Biochemist: This site on bacterial phosphoglucomutase mixes aromatic rings with charged side chains across a sheet. How does a binder cover the rings without leaving buried charges unpaired?

The target is: MTEEFGAPCYARIDAPATPEEKNKLKKLSAEDVKASEFAGEKIVGKYTSAAGNNEAIGGLKVATENGWFAARPSGTEDVYKIYAESFKSEEHLKQIQKEAQELVKEVLSPQPQKA

The starting 68-residue minibinder is: SPSAADLKRRLAALYPALMRKHEEIRGEDPELREEIEDLLFIVRMALIDGNATKREYRAQIRRARRIL

The predicted pose of the binder on its target:
């Protein structure tokens, strides 16, 4: 058996967020993400929208060689959206989704300065 | 074979078309409208300098072309 995926592994999930948490996510900087690895790979990029200026598309993206996630607050609902894609497998996609939720929960908590 | 810079330019050229499509379908197909909104955000993030790889650019180009 030599069959491979024909389509990318992509998914979106919503997670609950208070207005305060949504505001914090909007204003997040890349340095608030302390990790150097994500979903079993080295992080190759950490990005916030608008590079820290006042553009309205606040959020966070973390990329590795074979995948990425991006998170942004919903404008109208008490949720944030997490988008994820893997170029390896569905198993890797699920790992990205799990670790993305953990990472976002951590950076939105009251104590991001401690390891 | 196209470079990462060429793929980035191709993706950027599709962004205005996605914006127009989003406006054209308001009120008709809420699932597609939401998919376009998701893609608009994803593309904006990917177009930040140094943000995306060739594989990501190709994936977003394919998704955009499928929608358009």

Structural biologist: It approaches with helices 2 and 3 and the loop between them. The structures and binding outcomes here are all computed predictions, not measurements. Each mutant is compared with its parent, the best design so far.

Biochemist: What do R44Y and A59K do?

Structural biologist: They are predicted to weaken binding. On helix 2, R44 lies against target I57, whereas tyrosine meets target S49. Position 59, on helix 3, stays peripheral. The binder shifts, and its I42 loses target Y10 and W68. The parent stays.

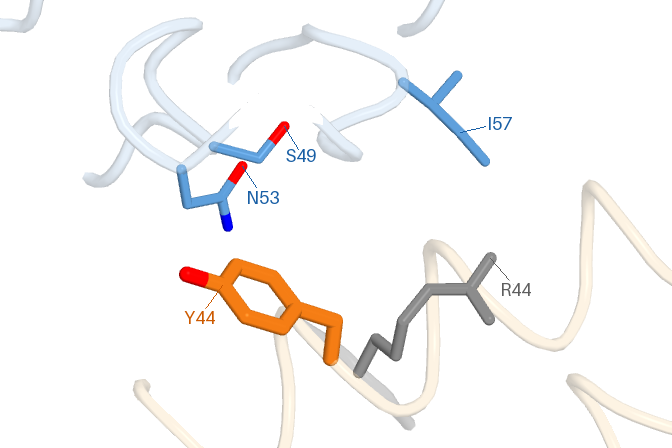
R44Y, old side chain gray and new orange, with target S49, N53 and I57 in blue. Each close-up shows one of several predicted models, with close polar atoms joined by dashes; the description keeps to bonds found in a majority of the models.

Biochemist: And E37D with I42V, both on helix 2?

Structural biologist: This pair is predicted to strengthen binding. E37 only grazes target R72, but D37 forms a salt bridge and a backbone hydrogen bond with it, perhaps because the shorter acid sits better. V42 keeps target W68 and Y83 while giving up Y10. Either mutation could be responsible, and both carry forward.

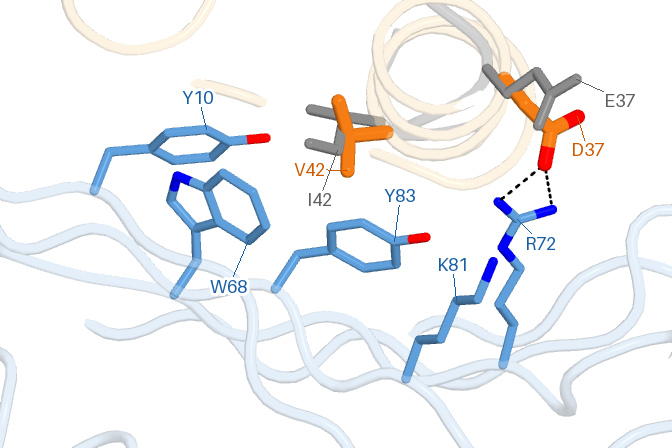
E37D and I42V with target Y10, W68, R72 and Y83.

Biochemist: What about M45R and R55M?

Structural biologist: Predicted binding is much weaker. On helix 2, M45 rests against target T48, L60 and K61; arginine replaces that packing with a hydrogen bond to the T48 backbone. On helix 3, M55 keeps target F87 but cannot make arginine's hydrogen bonds to target N66 and the E65 backbone.

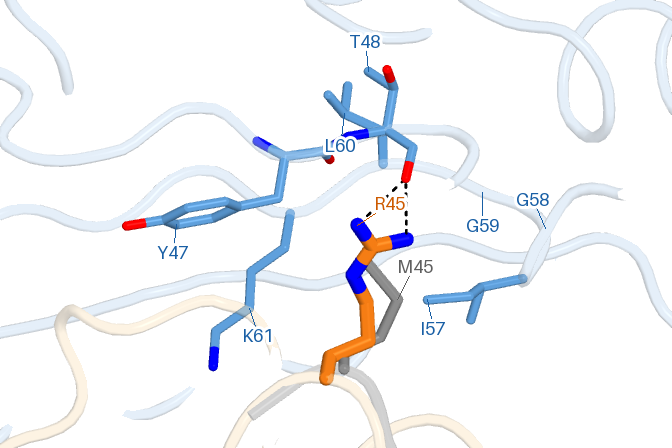
M45R with target T48, L60 and K61.

Biochemist: Suppose M45L comes with G50W in the loop.

Structural biologist: That is predicted to impair binding greatly. L45 keeps target K61 but trades T48 and L60 for I57, and W50 finds no stable partner. Flexible methionine may fit better than branched leucine, though the tryptophan could also disturb the loop.

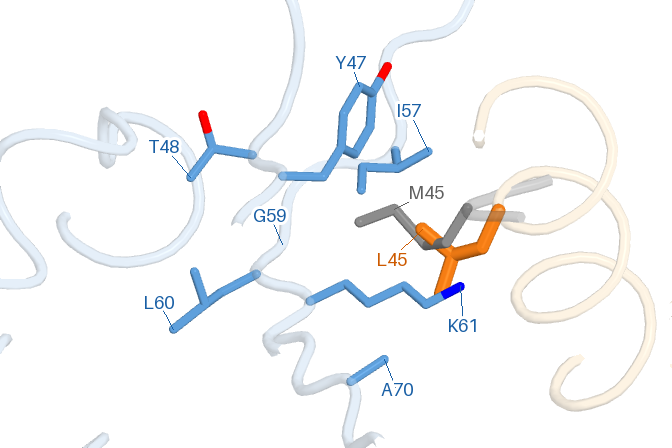
M45L with target T48, I57, L60 and K61.

Biochemist: How do D38N and A46M fare on helix 2?

Structural biologist: They are predicted to weaken binding sharply. D38 forms salt bridges with target R12, R72 and K81 and a hydrogen bond with Y83. Neutral asparagine retains only packing against Y83, and the binder moves. Position 46 merely brushes target K61 either way, so the lost charge is the likelier cause.

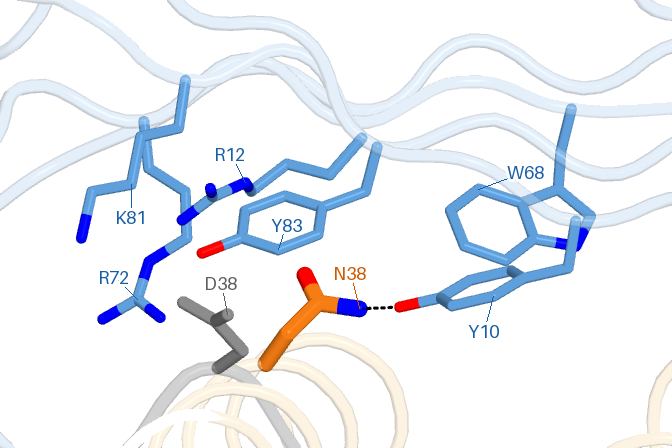
D38N with target R12, R72, K81 and Y83.

Biochemist: And E56L with R63Q, on helix 3?

Structural biologist: A large loss of binding is predicted. L56 still touches target W68 but forfeits glutamate's salt bridge to K61. Q63 loses arginine's packing against target Y10 and its pairing with E85. As the binder shifts, salt bridges from its E34 and D37 also break.

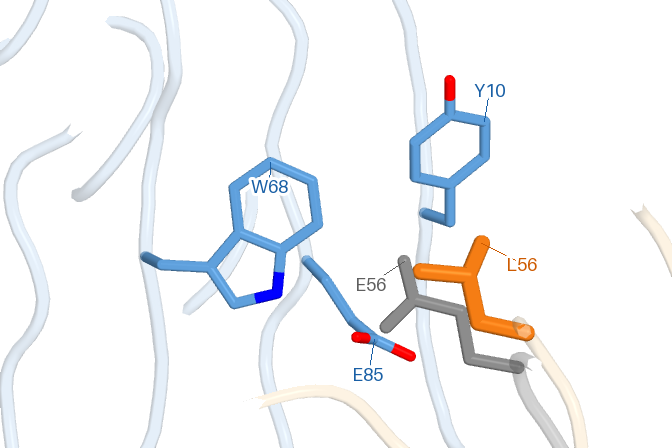
E56L with target Y10, W68 and E85, the old binder overlaid on the new pose.

Biochemist: What happens with D38E and A52L?

Structural biologist: Binding is predicted to be far weaker. E38 keeps the salt bridge to target R12 but loses those to R72 and K81, while loop position 52 remains marginal. Charge alone seems insufficient: the extra methylene probably misplaces the carboxylate.

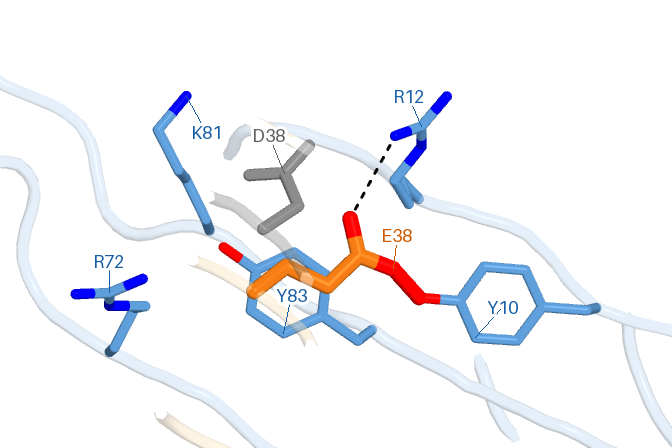
D38E with target Y10, R12, R72 and K81.

Biochemist: D38W with R63Y?

Structural biologist: These are predicted to impair binding severely. No reliable bound arrangement emerges, so new contacts cannot be described. Both mutations remove charges that form salt bridges in the parent.

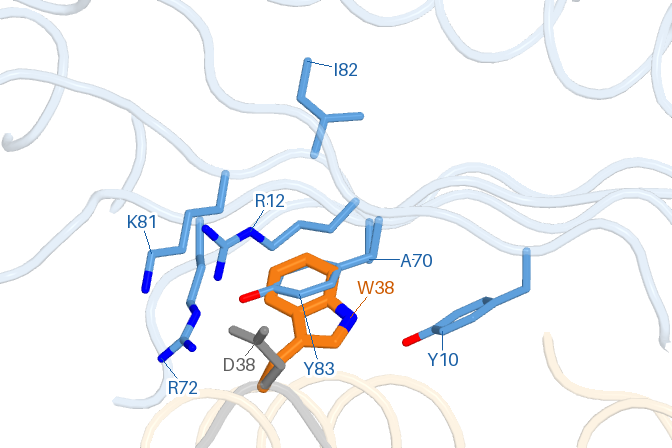
D38W overlaid on the parent's pose, with target R12, R72 and Y83.

Biochemist: What of A52M and E56Q?

Structural biologist: They are predicted to weaken binding greatly. M52 makes no lasting contact. Q56 preserves packing against target W68 and F87 but loses the K61 salt bridge, and the binder shifts. Since glutamine is close to glutamate in size, charge probably matters here.

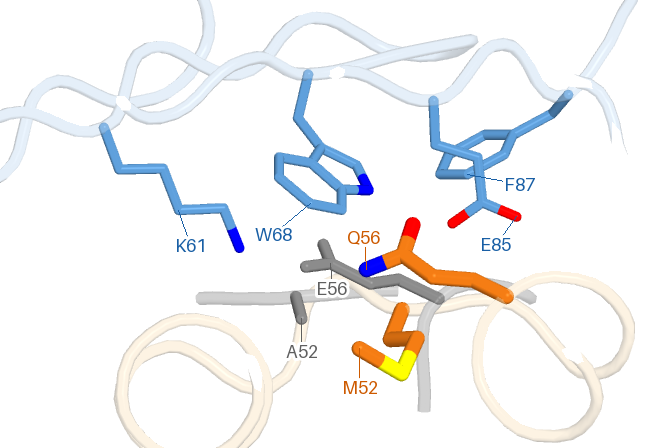
E56Q and A52M with target K61, W68 and F87.

Biochemist: And N51Y with R63L?

Structural biologist: Predicted binding falls steeply. In the loop, Y51 keeps target Y47 and adds hydrogen bonds with T48 and K61. L63 still meets target Y10 but cannot pair with E85. That loss may outweigh the added contacts, although neither mutation appears alone.

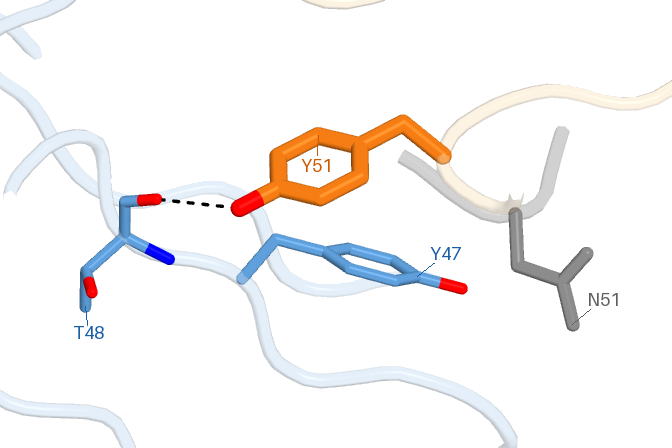
N51Y with target Y47 and T48.

Biochemist: How about L39S and G50P?

Structural biologist: Together they are predicted to improve binding, and this mutant becomes the parent. G50 only skims target Y47, whereas proline packs against it and may also stiffen the loop. Position 39, on helix 2, has no consistent target contact before or after, so contacts cannot explain any contribution from it. The gain comes despite binder D38 losing its bridge to target K81.

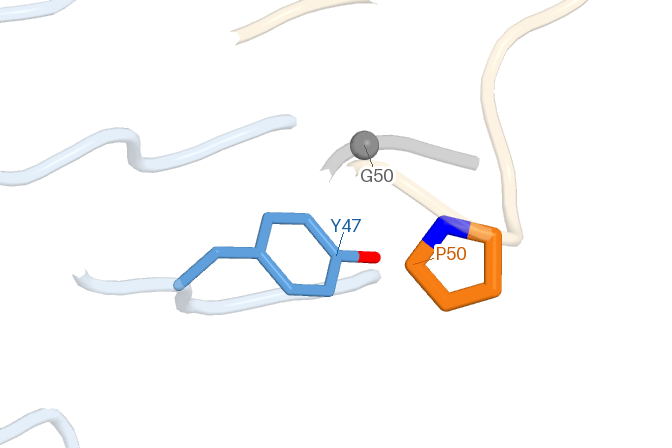
G50P with target Y47, the old binder overlaid on the new pose.

Biochemist: What do D38Y and A59Y give?

Structural biologist: Much weaker predicted binding, with no dependable placement of the binder. Tyrosine at 38 removes the charge that pairs with target R12 and R72, a plausible cause, though added bulk at 59 could contribute.

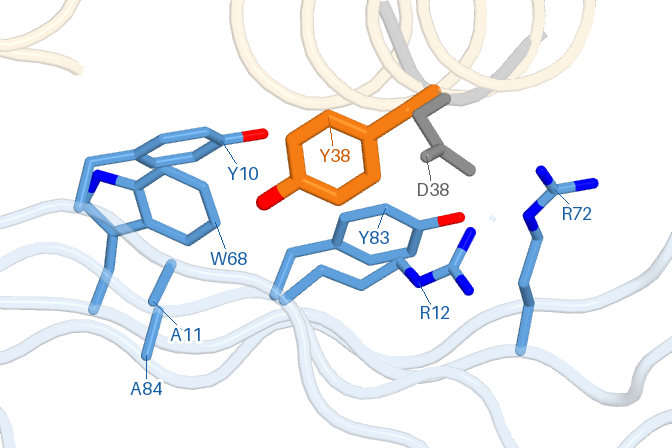
D38Y overlaid on the parent's pose, with target R12, R72 and Y83.

Biochemist: And E56V with A59L?

Structural biologist: The pair is predicted to impair binding heavily. Valine gives up the salt bridge to target K61 and the packing against W68. L59 reaches target Y10, but the binder shifts, and its R55 loses the hydrogen bond to the target's E65 backbone.

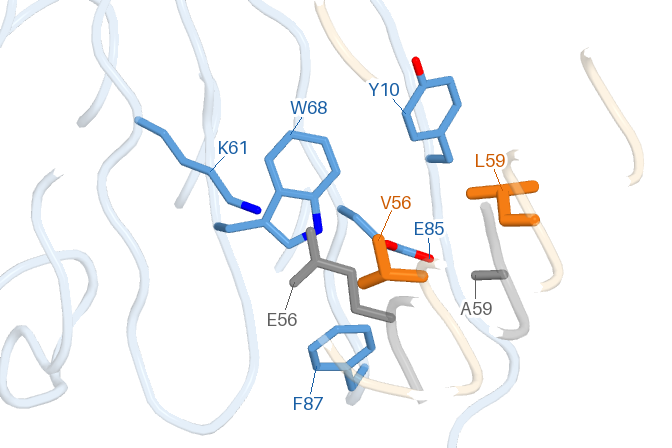
E56V and A59L with target Y10, K61, W68 and F87.

Biochemist: What about R44H with A46M?

Structural biologist: These are predicted to strengthen binding, and both are kept. H44 hydrogen-bonds to target S49, which arginine hardly reaches, and M46 packs against target W68, which alanine does not. Their contributions cannot be separated. A46M also accompanied D38N, in a different parent, which adds to the suspicion that D38N causes that loss.

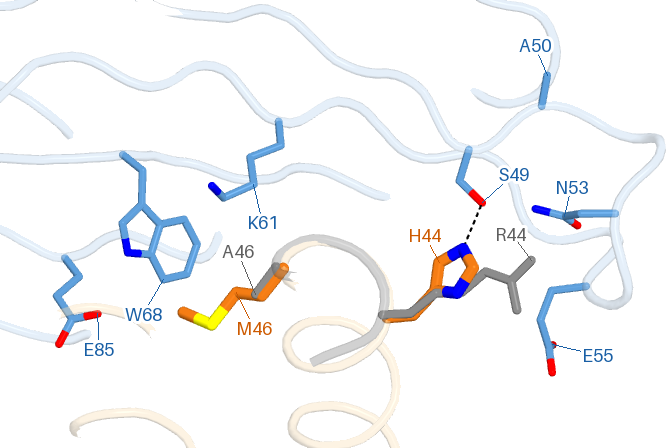
R44H and A46M with target S49, K61 and W68.

Biochemist: D37G with E56R?

Structural biologist: Binding is predicted to weaken drastically, and no trustworthy complex results. Arginine would put a positive charge where E56 pairs with target K61. D37 only grazes target R72 in this parent, but glycine could destabilize helix 2.

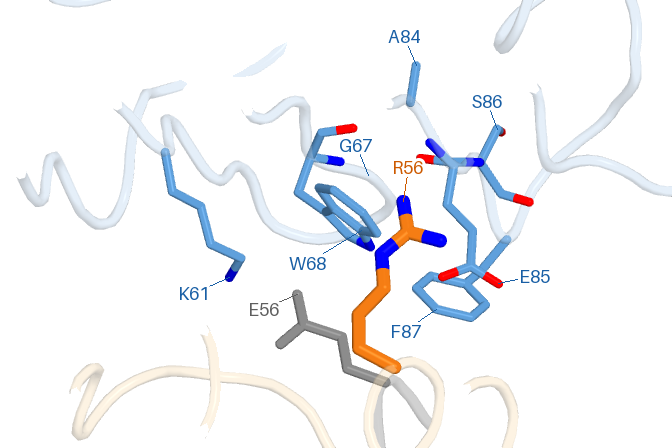
E56R overlaid on the parent's pose, with target K61, W68 and F87.

Biochemist: And M46I with N51Q?

Structural biologist: Predicted binding is essentially unchanged, so the parent stays. Isoleucine covers target W68 as methionine does. Q51 loses the hydrogen bond to target Y47, while binder D37 gains a salt bridge to target R72, possibly offsetting it.

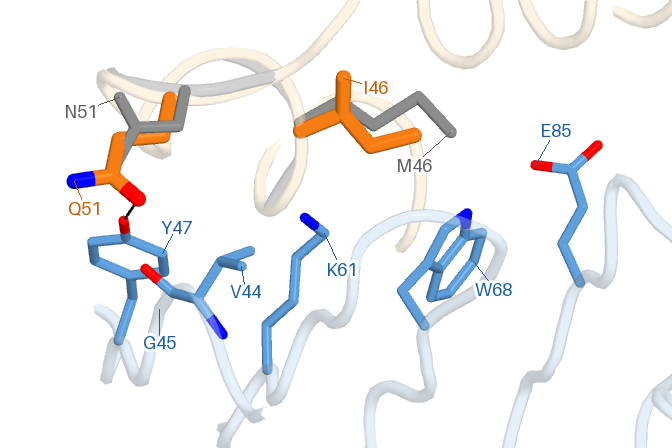
M46I and N51Q with target V44, Y47 and W68.

Biochemist: Which design comes out best overall?

Structural biologist: The one carrying E37D, L39S, I42V, R44H, A46M and G50P, which is predicted to bind far better than the start.

Its sequence is: SPSAADLKRRLAALYPALMRKHEEIRGEDPELREEIDDSLFVVHMMLIDPNATKREYRAQIRRARRIL

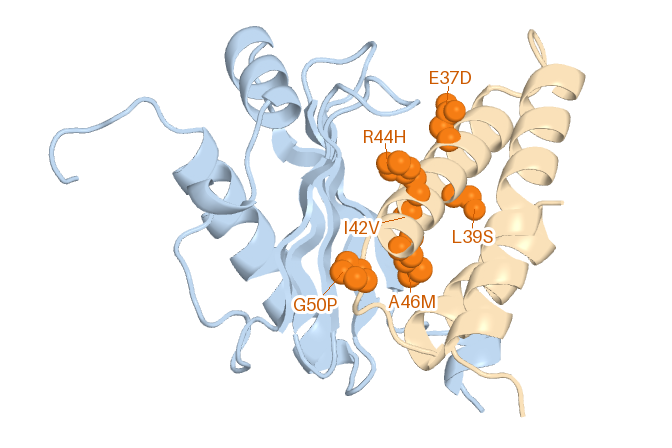
The final complex, target pale blue and binder pale orange, with side chains that differ from the start as orange spheres.

Biochemist: So what does this target want from a binder?

Structural biologist: The predictions favor well-placed acids around a hydrophobic center. Binder D38 pairs with target R12 and R72, binder E56 with target K61, and binder E34 with target R12 and K81. The center uses the binder's F41, V42 and flexible M45, with methionine or isoleucine at 46 against target W68.

At the edges, they favor H44 hydrogen-bonding to target S49, P50 against target Y47, and arginines at 55 and 63 reaching target N66 and E85, respectively. They disfavor neutralizing or enlarging D38, removing the acid at 56, putting arginine or leucine at 45, and trading those edge arginines for uncharged residues. Because the mutations come in pairs, each single-position preference is an inference, best supported at 38 and 56.